# Tuning a nanobody against excinuclease ABC subunit C

The target is bacterial excinuclease ABC subunit C, or possibly a single domain of it. Its binding site combines helical residues (Glu58, Lys61, Trp62, Phe65, Gln69, Phe74, Lys77 and Leu78), a strand (Lys51, Ser52 and Leu53) and a loop (Glu82 and Glu83).

Target sequence: MFYTYIIYSESTDSYYTGYTSVGVESRVAKHNKGGNRSTKSGIPWQVVYCKSLRSKTEAIKWENFIKDQKSRQFIEKLINSEENECDIAQQ

Starting nanobody: DVQLVESGGGVVQPGGSLRLSCVASGYTGILYLMGWYRQAPGKEREKVAHILGDFYENYADSAKGRFTISRDESKNTVYLQMNSLRPEDTAAYYCRADAADSPDDYWGQGTLVTVSS

Predicted structure:
Amino acid sequence: MFYTYIIYSESTDSYYTGYTSVGVESRVAKHNKGGNRSTKSGIPWQVVYCKSLRSKTEAIKWENFIKDQKSRQFIEKLINSEENECDIAQQ
Amino acid sequence: DVQLVESGGGVVQPGGSLRLSCVASGYTGILYLMGWYRQAPGKEREKVAHILGDFYENYADSAKGRFTISRDESKNTVYLQMNSLRPEDTAAYYCRADAADSPDDYWGQGTLVTVSS
């Protein structure tokens, strides 16, 4: 399975969108260990959106669509949607 | 304003086929999700199928293997091909669409499908 995910940083109040061919939890652990230049300043990150897709191409297409909107409001719509596969933790 | 207009409903015998269409108008962006819901008399509206972009289809268990959702190249029309129809598929079928720049979903007025001998 391939995944498109969104993570949230409370410290910077920002979102990051990515894809992964491994588990979303494993990928986010790498972000939280400083393994990605774009996300280092926002550590720690928590998962707020997950979507499983059948191929790498599909996961990247969805990731790119989300990024292309450049819209925090759209990200928040996705987080709250029925289609979000993550069990959103209470804060 | 986005308007969704369904067509293709009708009366068909068990085992028959119908193809529903839904045309979106009044929207110039991309409807990132379109889909079909249905409501039988005395029942709650339920999801039948949806398609994310033009590339990821999801089906309710009742539709798997019999129904196919698809979208035209312009991405303003969605189809539901319904095969091997059964009396329990009798319902009003509603088109749903979702846009990135709106907090609300869009819904059509519905098209009636009746499967009876």

All structures and outcomes here come from computation, not from experiment. Numbering runs sequentially along each chain and follows no antibody scheme. Every substitution is in the binder, and each variant is compared with the template, the best design so far.

## Histidine 50 to arginine

What does a positive charge do here? The binder's His50, in CDR2, rests against the target's Glu83.

Computed binding goes up, and the variant becomes the template. Arg50 forms a salt bridge with Glu83, while the binder's Arg96 loses its own. Arginine is longer and more reliably charged than histidine, which probably suits this acidic loop.

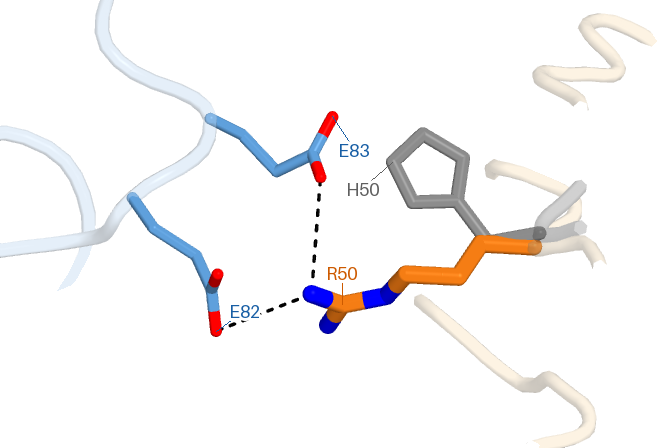
Histidine 50 to arginine near Glu82 and Glu83, with the old side chain gray, the new one orange and target residues blue. In every panel, a dashed line is a polar contact in that particular model; the text goes by what most predictions agree on, which may be fewer bonds.

## Leucine 52 to asparagine

How does a polar side chain fare against an aromatic ring? Leu52, in CDR2, lies on the target's Trp62.

The variant underperforms badly in silico and is dropped. It yields no reliable binding arrangement, so its contacts cannot be read. An amide is plausibly a poor replacement for leucine's hydrophobic surface.

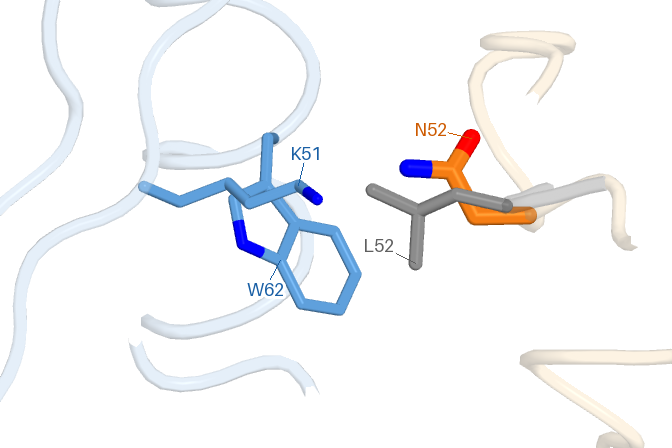
Leucine 52 to asparagine, overlaid on the template's pose, near the target's Lys51 and Trp62.

## Leucine 52 to tyrosine

What about a ring in place of the leucine that meets the target's Trp62?

This variant is far inferior by the score, so leucine stays. Tyr52 touches the target's Lys51, Trp62 and Glu83, but binder residues Leu33, Asp54 and Phe55 each lose an interaction. The bulky ring seems to disturb its neighbors.

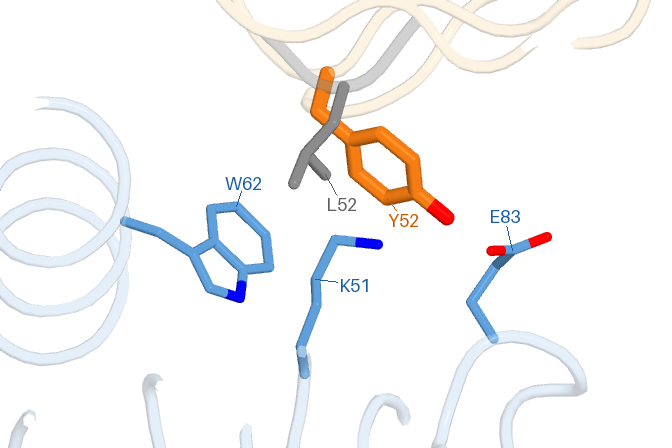
Leucine 52 to tyrosine beside the target's Lys51, Trp62 and Glu83.

## Aspartate 54 to glutamine

Does charge matter at this CDR2 position? The template's Asp54 forms a salt bridge with the target's Lys61.

The substitution is expected to reduce affinity and is not kept. Gln54 finds no stable partner. Losing the charge pair may be the cost, despite new hydrogen bonds from the binder's Tyr37 and Asp104 to the target's Glu82 and Lys77.

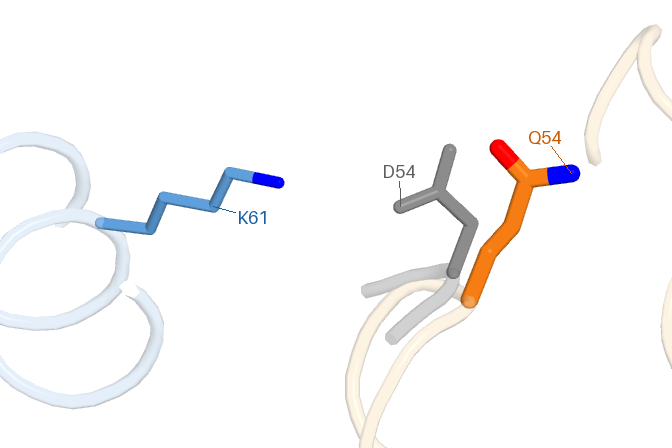
Aspartate 54 to glutamine near the target's Lys61.

## Aspartate 101 to tyrosine

What happens when a ring replaces Asp101, a CDR3 residue with no lasting target contact?

Computed binding holds level, and the template stands. Tyr101 also stays clear of the target. The salt bridge from the binder's Asp54 to Lys61 disappears without evident cost, so it may not be essential.

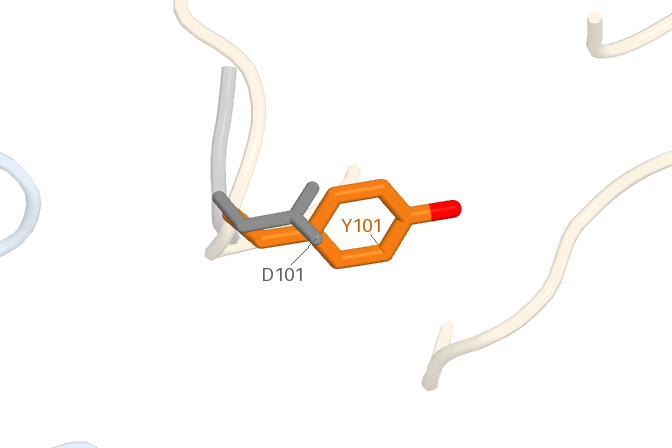
Aspartate 101 to tyrosine, with no target residue close enough to draw.

## Aspartate 54 to tyrosine

How does an aromatic residue compare with the aspartate that pairs with the target's Lys61?

It underperforms in silico, and aspartate remains. Tyr54 makes no persistent contact, and the binder's Leu33 leaves Glu83. Both replacements here are neutral and larger than aspartate, so either charge or size could be responsible.

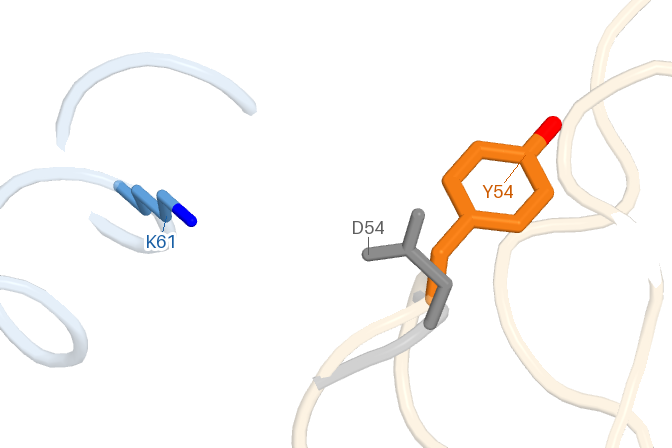
Aspartate 54 to tyrosine near the target's Lys61.

## Leucine 52 to phenylalanine

What does a ring without a hydroxyl do where Leu52 meets the target's Trp62?

Computed binding drops sharply, and the variant is discarded. Phe52 touches the target's Lys51 and Glu83 but misses Trp62, and the same neighboring interactions vanish as with tyrosine. Hydrophobicity alone is apparently not enough, and shape matters too.

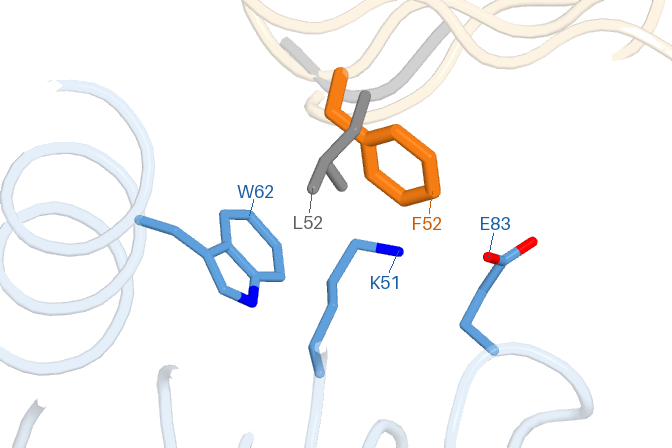
Leucine 52 to phenylalanine beside the target's Lys51, Trp62 and Glu83.

## Leucine 52 to phenylalanine, proline 103 to serine

How does that ring behave alongside a CDR3 substitution? Leu52 sits on the target's Trp62, while Pro103 only grazes its Lys77.

The pair is far inferior by the score and is set aside. No dependable model of the complex emerges. Phe52 alone already causes a large decline, so serine's effect is unknown.

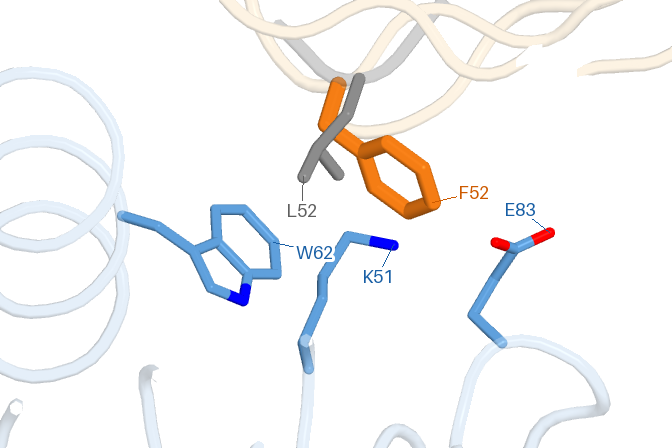
Leucine 52 to phenylalanine near the target's Lys51, Trp62 and Glu83.

## Proline 103 to tyrosine

What does a larger residue do in place of Pro103, which just brushes the target's Lys77?

The variant ties with the template in silico and is not adopted. Tyr103 reaches the target's Gln73, while the binder's Asp54 loses its salt bridge. This peripheral contact seems to add little.

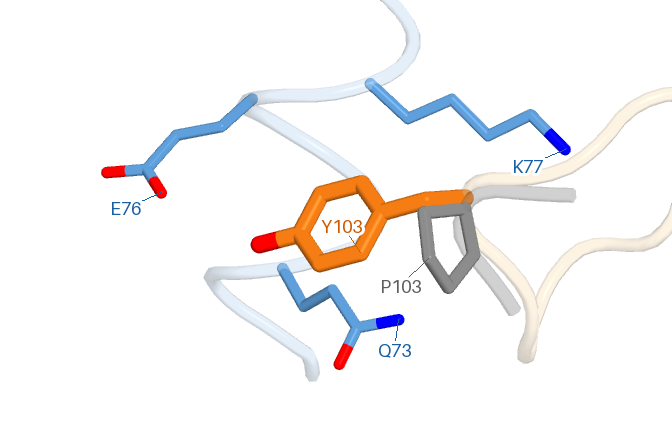
Proline 103 to tyrosine near the target's Gln73, Glu76 and Lys77.

## Tyrosine 32 to asparagine, phenylalanine 55 to tyrosine

What follows from changing two rings at once? Tyr32, in CDR1, nestles among the target's Trp62, Phe65, Phe74 and Leu78. Phe55, in CDR2, lies against its Glu58 and Lys61 and makes a backbone hydrogen bond to Arg54.

The pair is expected to reduce affinity greatly, and both are dropped. The model cannot place this binder with confidence. Removing a ring from the hydrophobic patch is a plausible cause, but neither substitution is tested alone.

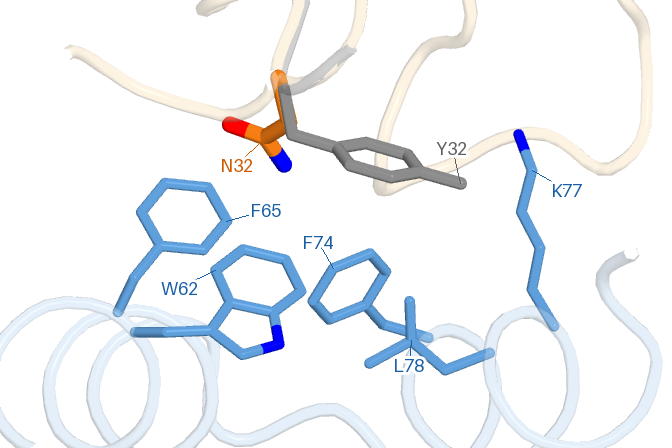
Tyrosine 32 to asparagine, overlaid on the template's pose, among the target's Trp62, Phe65, Phe74, Lys77 and Leu78.

## Phenylalanine 55 to tryptophan

How does a bigger ring sit where Phe55 meets the target's Arg54, Glu58 and Lys61?

Computed binding hardly moves, so phenylalanine stays. Trp55 preserves those contacts and adds the target's Leu53. The binder's Tyr37 and Tyr56 gain hydrogen bonds, while its Asp54 loses the salt bridge. There appears to be room here, but no net reward for filling it.

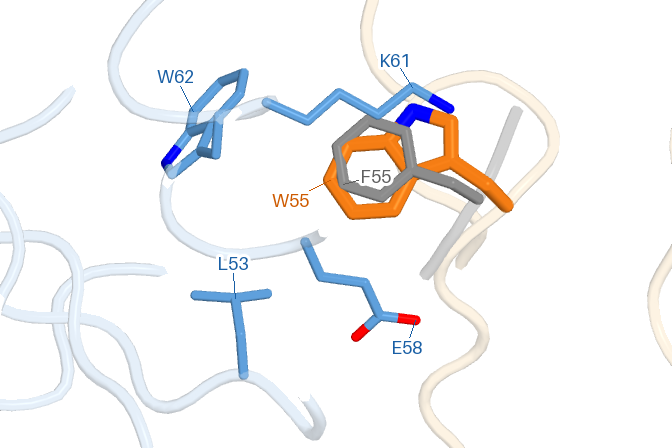
Phenylalanine 55 to tryptophan beside the target's Leu53, Glu58, Lys61 and Trp62.

## Proline 103 to valine

What about a small branched residue for the proline that skims the target's Lys77?

The two designs are comparable by the score, and proline is retained. Like tyrosine, Val103 touches the target's Gln73, which suggests a tolerant position with little influence.

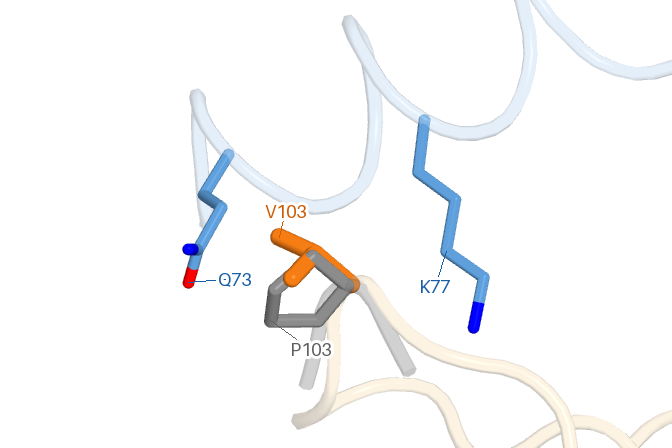
Proline 103 to valine near the target's Gln73 and Lys77.

## Arginine 50 to histidine, alanine 100 to leucine

What comes of restoring histidine while enlarging a CDR3 residue? Arg50 pairs with the target's Glu83, and Ala100 tucks against its Phe65, Gln69 and Phe74.

Computed binding falls steeply, leaving the template in place. No trustworthy arrangement is predicted. The reversion undoes an earlier gain, and leucine may crowd alanine's niche, though its share is not isolated.

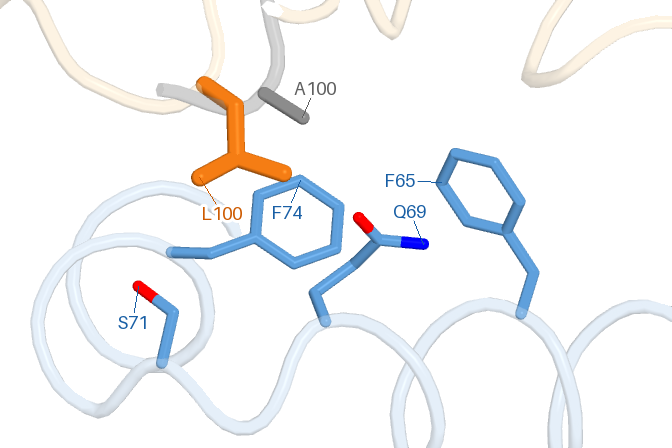
Alanine 100 to leucine among the target's Phe65, Gln69, Ser71 and Phe74.

## Glycine 53 to leucine

What does adding a side chain do at Gly53, a CDR2 residue with no regular target contact?

The variant outperforms the template in silico and replaces it. The binder's new Leu53 lies against the target's Trp62 and Phe65, probably covering hydrophobic surface that glycine left open. The gain comes even though the binder's Asp54 lets go of Lys61.

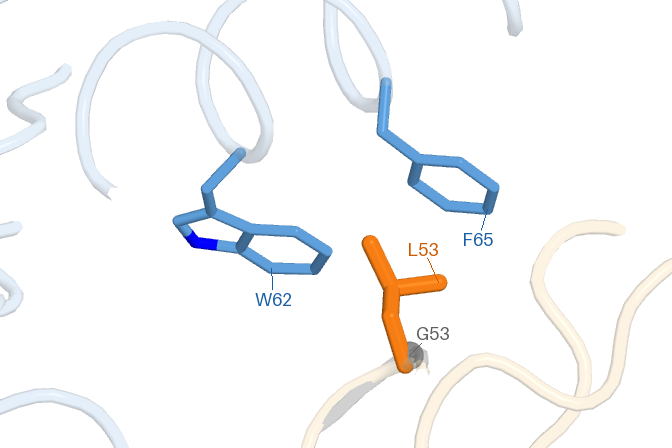
Glycine 53 to leucine beside the target's Trp62 and Phe65.

## Tyrosine 32 to asparagine, tyrosine 56 to valine

How do smaller residues fare in place of these tyrosines? Tyr32 contacts the target's Trp62, Phe65, Phe74 and Leu78, and Tyr56, in CDR2, its Lys51, Leu53 and Arg54.

The variant is inferior by the score and is not kept. Asn32 still meets the aromatic residues but loses Leu78, and Val56 scarcely reaches Arg54. The binder's Glu57 and Asp105 also lose salt bridges, though Asp54 regains one. Thinner packing is a likely cause, but the two substitutions cannot be separated.

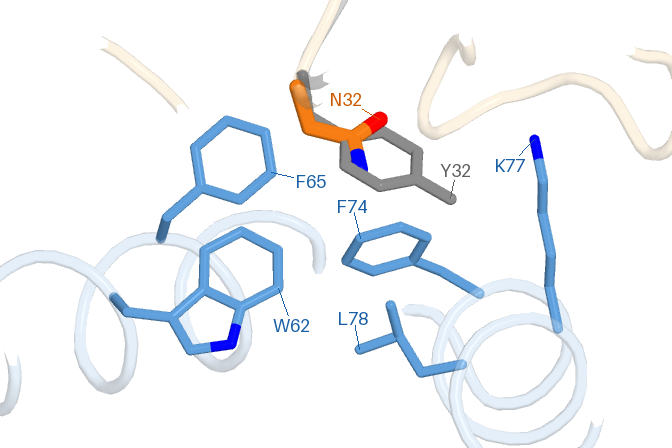
Tyrosine 32 to asparagine among the target's Trp62, Phe65, Phe74, Lys77 and Leu78.

## Leucine 52 to phenylalanine, alanine 100 to proline

How does this pairing play out? Leu52 touches the target's Trp62, and Ala100 its Phe65, Gln69 and Phe74.

A large loss of affinity is predicted, so neither is carried forward. Pro100 keeps alanine's partners, while Phe52 again trades Trp62 for the target's Lys51 and Glu83. Given its earlier behavior alone, phenylalanine is the likelier cause.

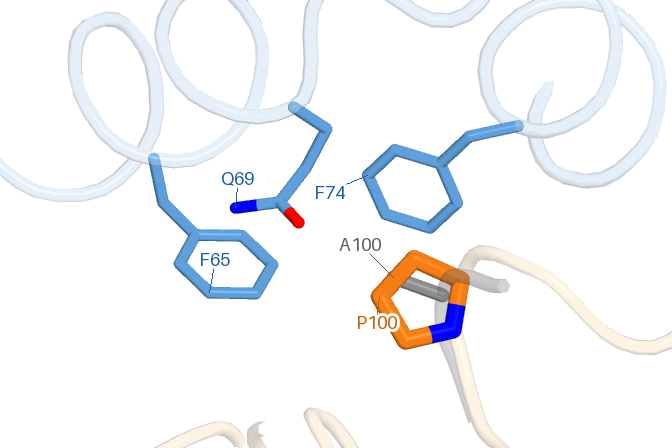
Alanine 100 to proline beside the target's Phe65, Gln69 and Phe74.

## Leucine 52 to isoleucine, tyrosine 56 to aspartate

What do an isomer and an acid do together? Leu52 rests on the target's Trp62, and Tyr56 on its Lys51, Leu53 and Arg54.

The pair is expected to enhance affinity and becomes the template. Ile52 keeps Trp62 and adds Lys51. Asp56 forms a salt bridge with Lys51 and still touches the target's Leu53. The binder's Asp98 pairs with Lys77, although its Arg50 now sits near the like-charged Lys51. Compact packing and the new charge pairs plausibly help, but neither substitution can claim the credit alone.

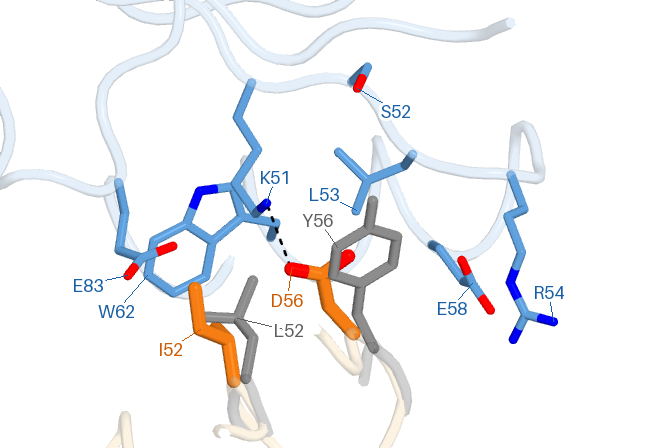
Leucine 52 to isoleucine and tyrosine 56 to aspartate near the target's Lys51, Ser52, Leu53, Arg54, Glu58, Trp62 and Glu83.

## Glutamate 57 to threonine

Does it matter what occupies this CDR2 position? In the current template, Glu57 has no consistent target contact.

Computed binding is essentially unchanged, and glutamate stays. Thr57 does not engage the target either, which probably explains the tie.

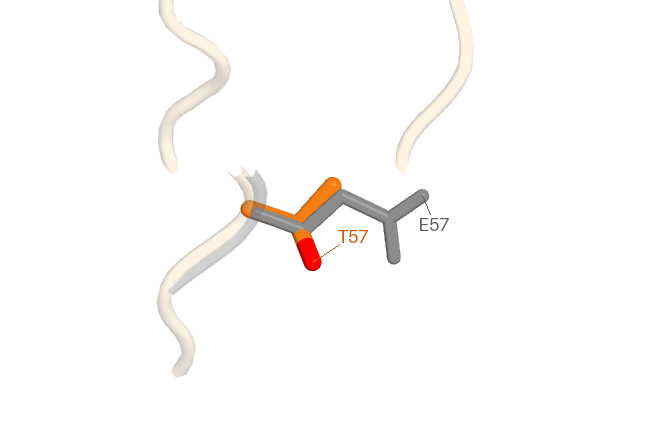
Glutamate 57 to threonine, with no target residue near enough to show.

## The resulting design

The best design carries histidine 50 to arginine, leucine 52 to isoleucine, glycine 53 to leucine and tyrosine 56 to aspartate. It is far superior to the starting nanobody by the score, and its interface is predicted with confidence.

Final sequence: DVQLVESGGGVVQPGGSLRLSCVASGYTGILYLMGWYRQAPGKEREKVARIILDFDENYADSAKGRFTISRDESKNTVYLQMNSLRPEDTAAYYCRADAADSPDDYWGQGTLVTVSS

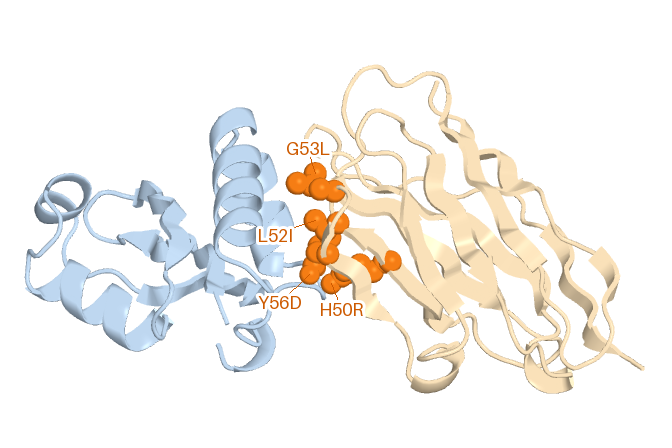
The final complex, with the target pale blue, the binder pale orange and the side chains that differ from the start as orange spheres.

## What this target wants

The predictions favor hydrophobic cover over the target's Trp62, Phe65, Phe74 and Leu78, supplied by the binder's Ile30, Tyr32, Ile52, Leu53 and Ala100. Position 52 suits a branched aliphatic residue, and position 53 does better with leucine than glycine. At position 55, either phenylalanine or tryptophan can lie along the target's Glu58 and Lys61.

Around that core, the models favor complementary charges: arginine at binder position 50 for the target's Glu83, and aspartates at 56 and 98 for its Lys51 and Lys77. The binder's Ala99 and Ser102 also hold Lys77 through backbone hydrogen bonds.

The predictions argue against rings or asparagine at binder position 52, and against glutamine or tyrosine at 54. Shrinking Tyr32 or enlarging Ala100 looks risky, though that evidence comes only from paired substitutions. Positions 57, 101 and 103 accept the replacements tried but offer no computed gain.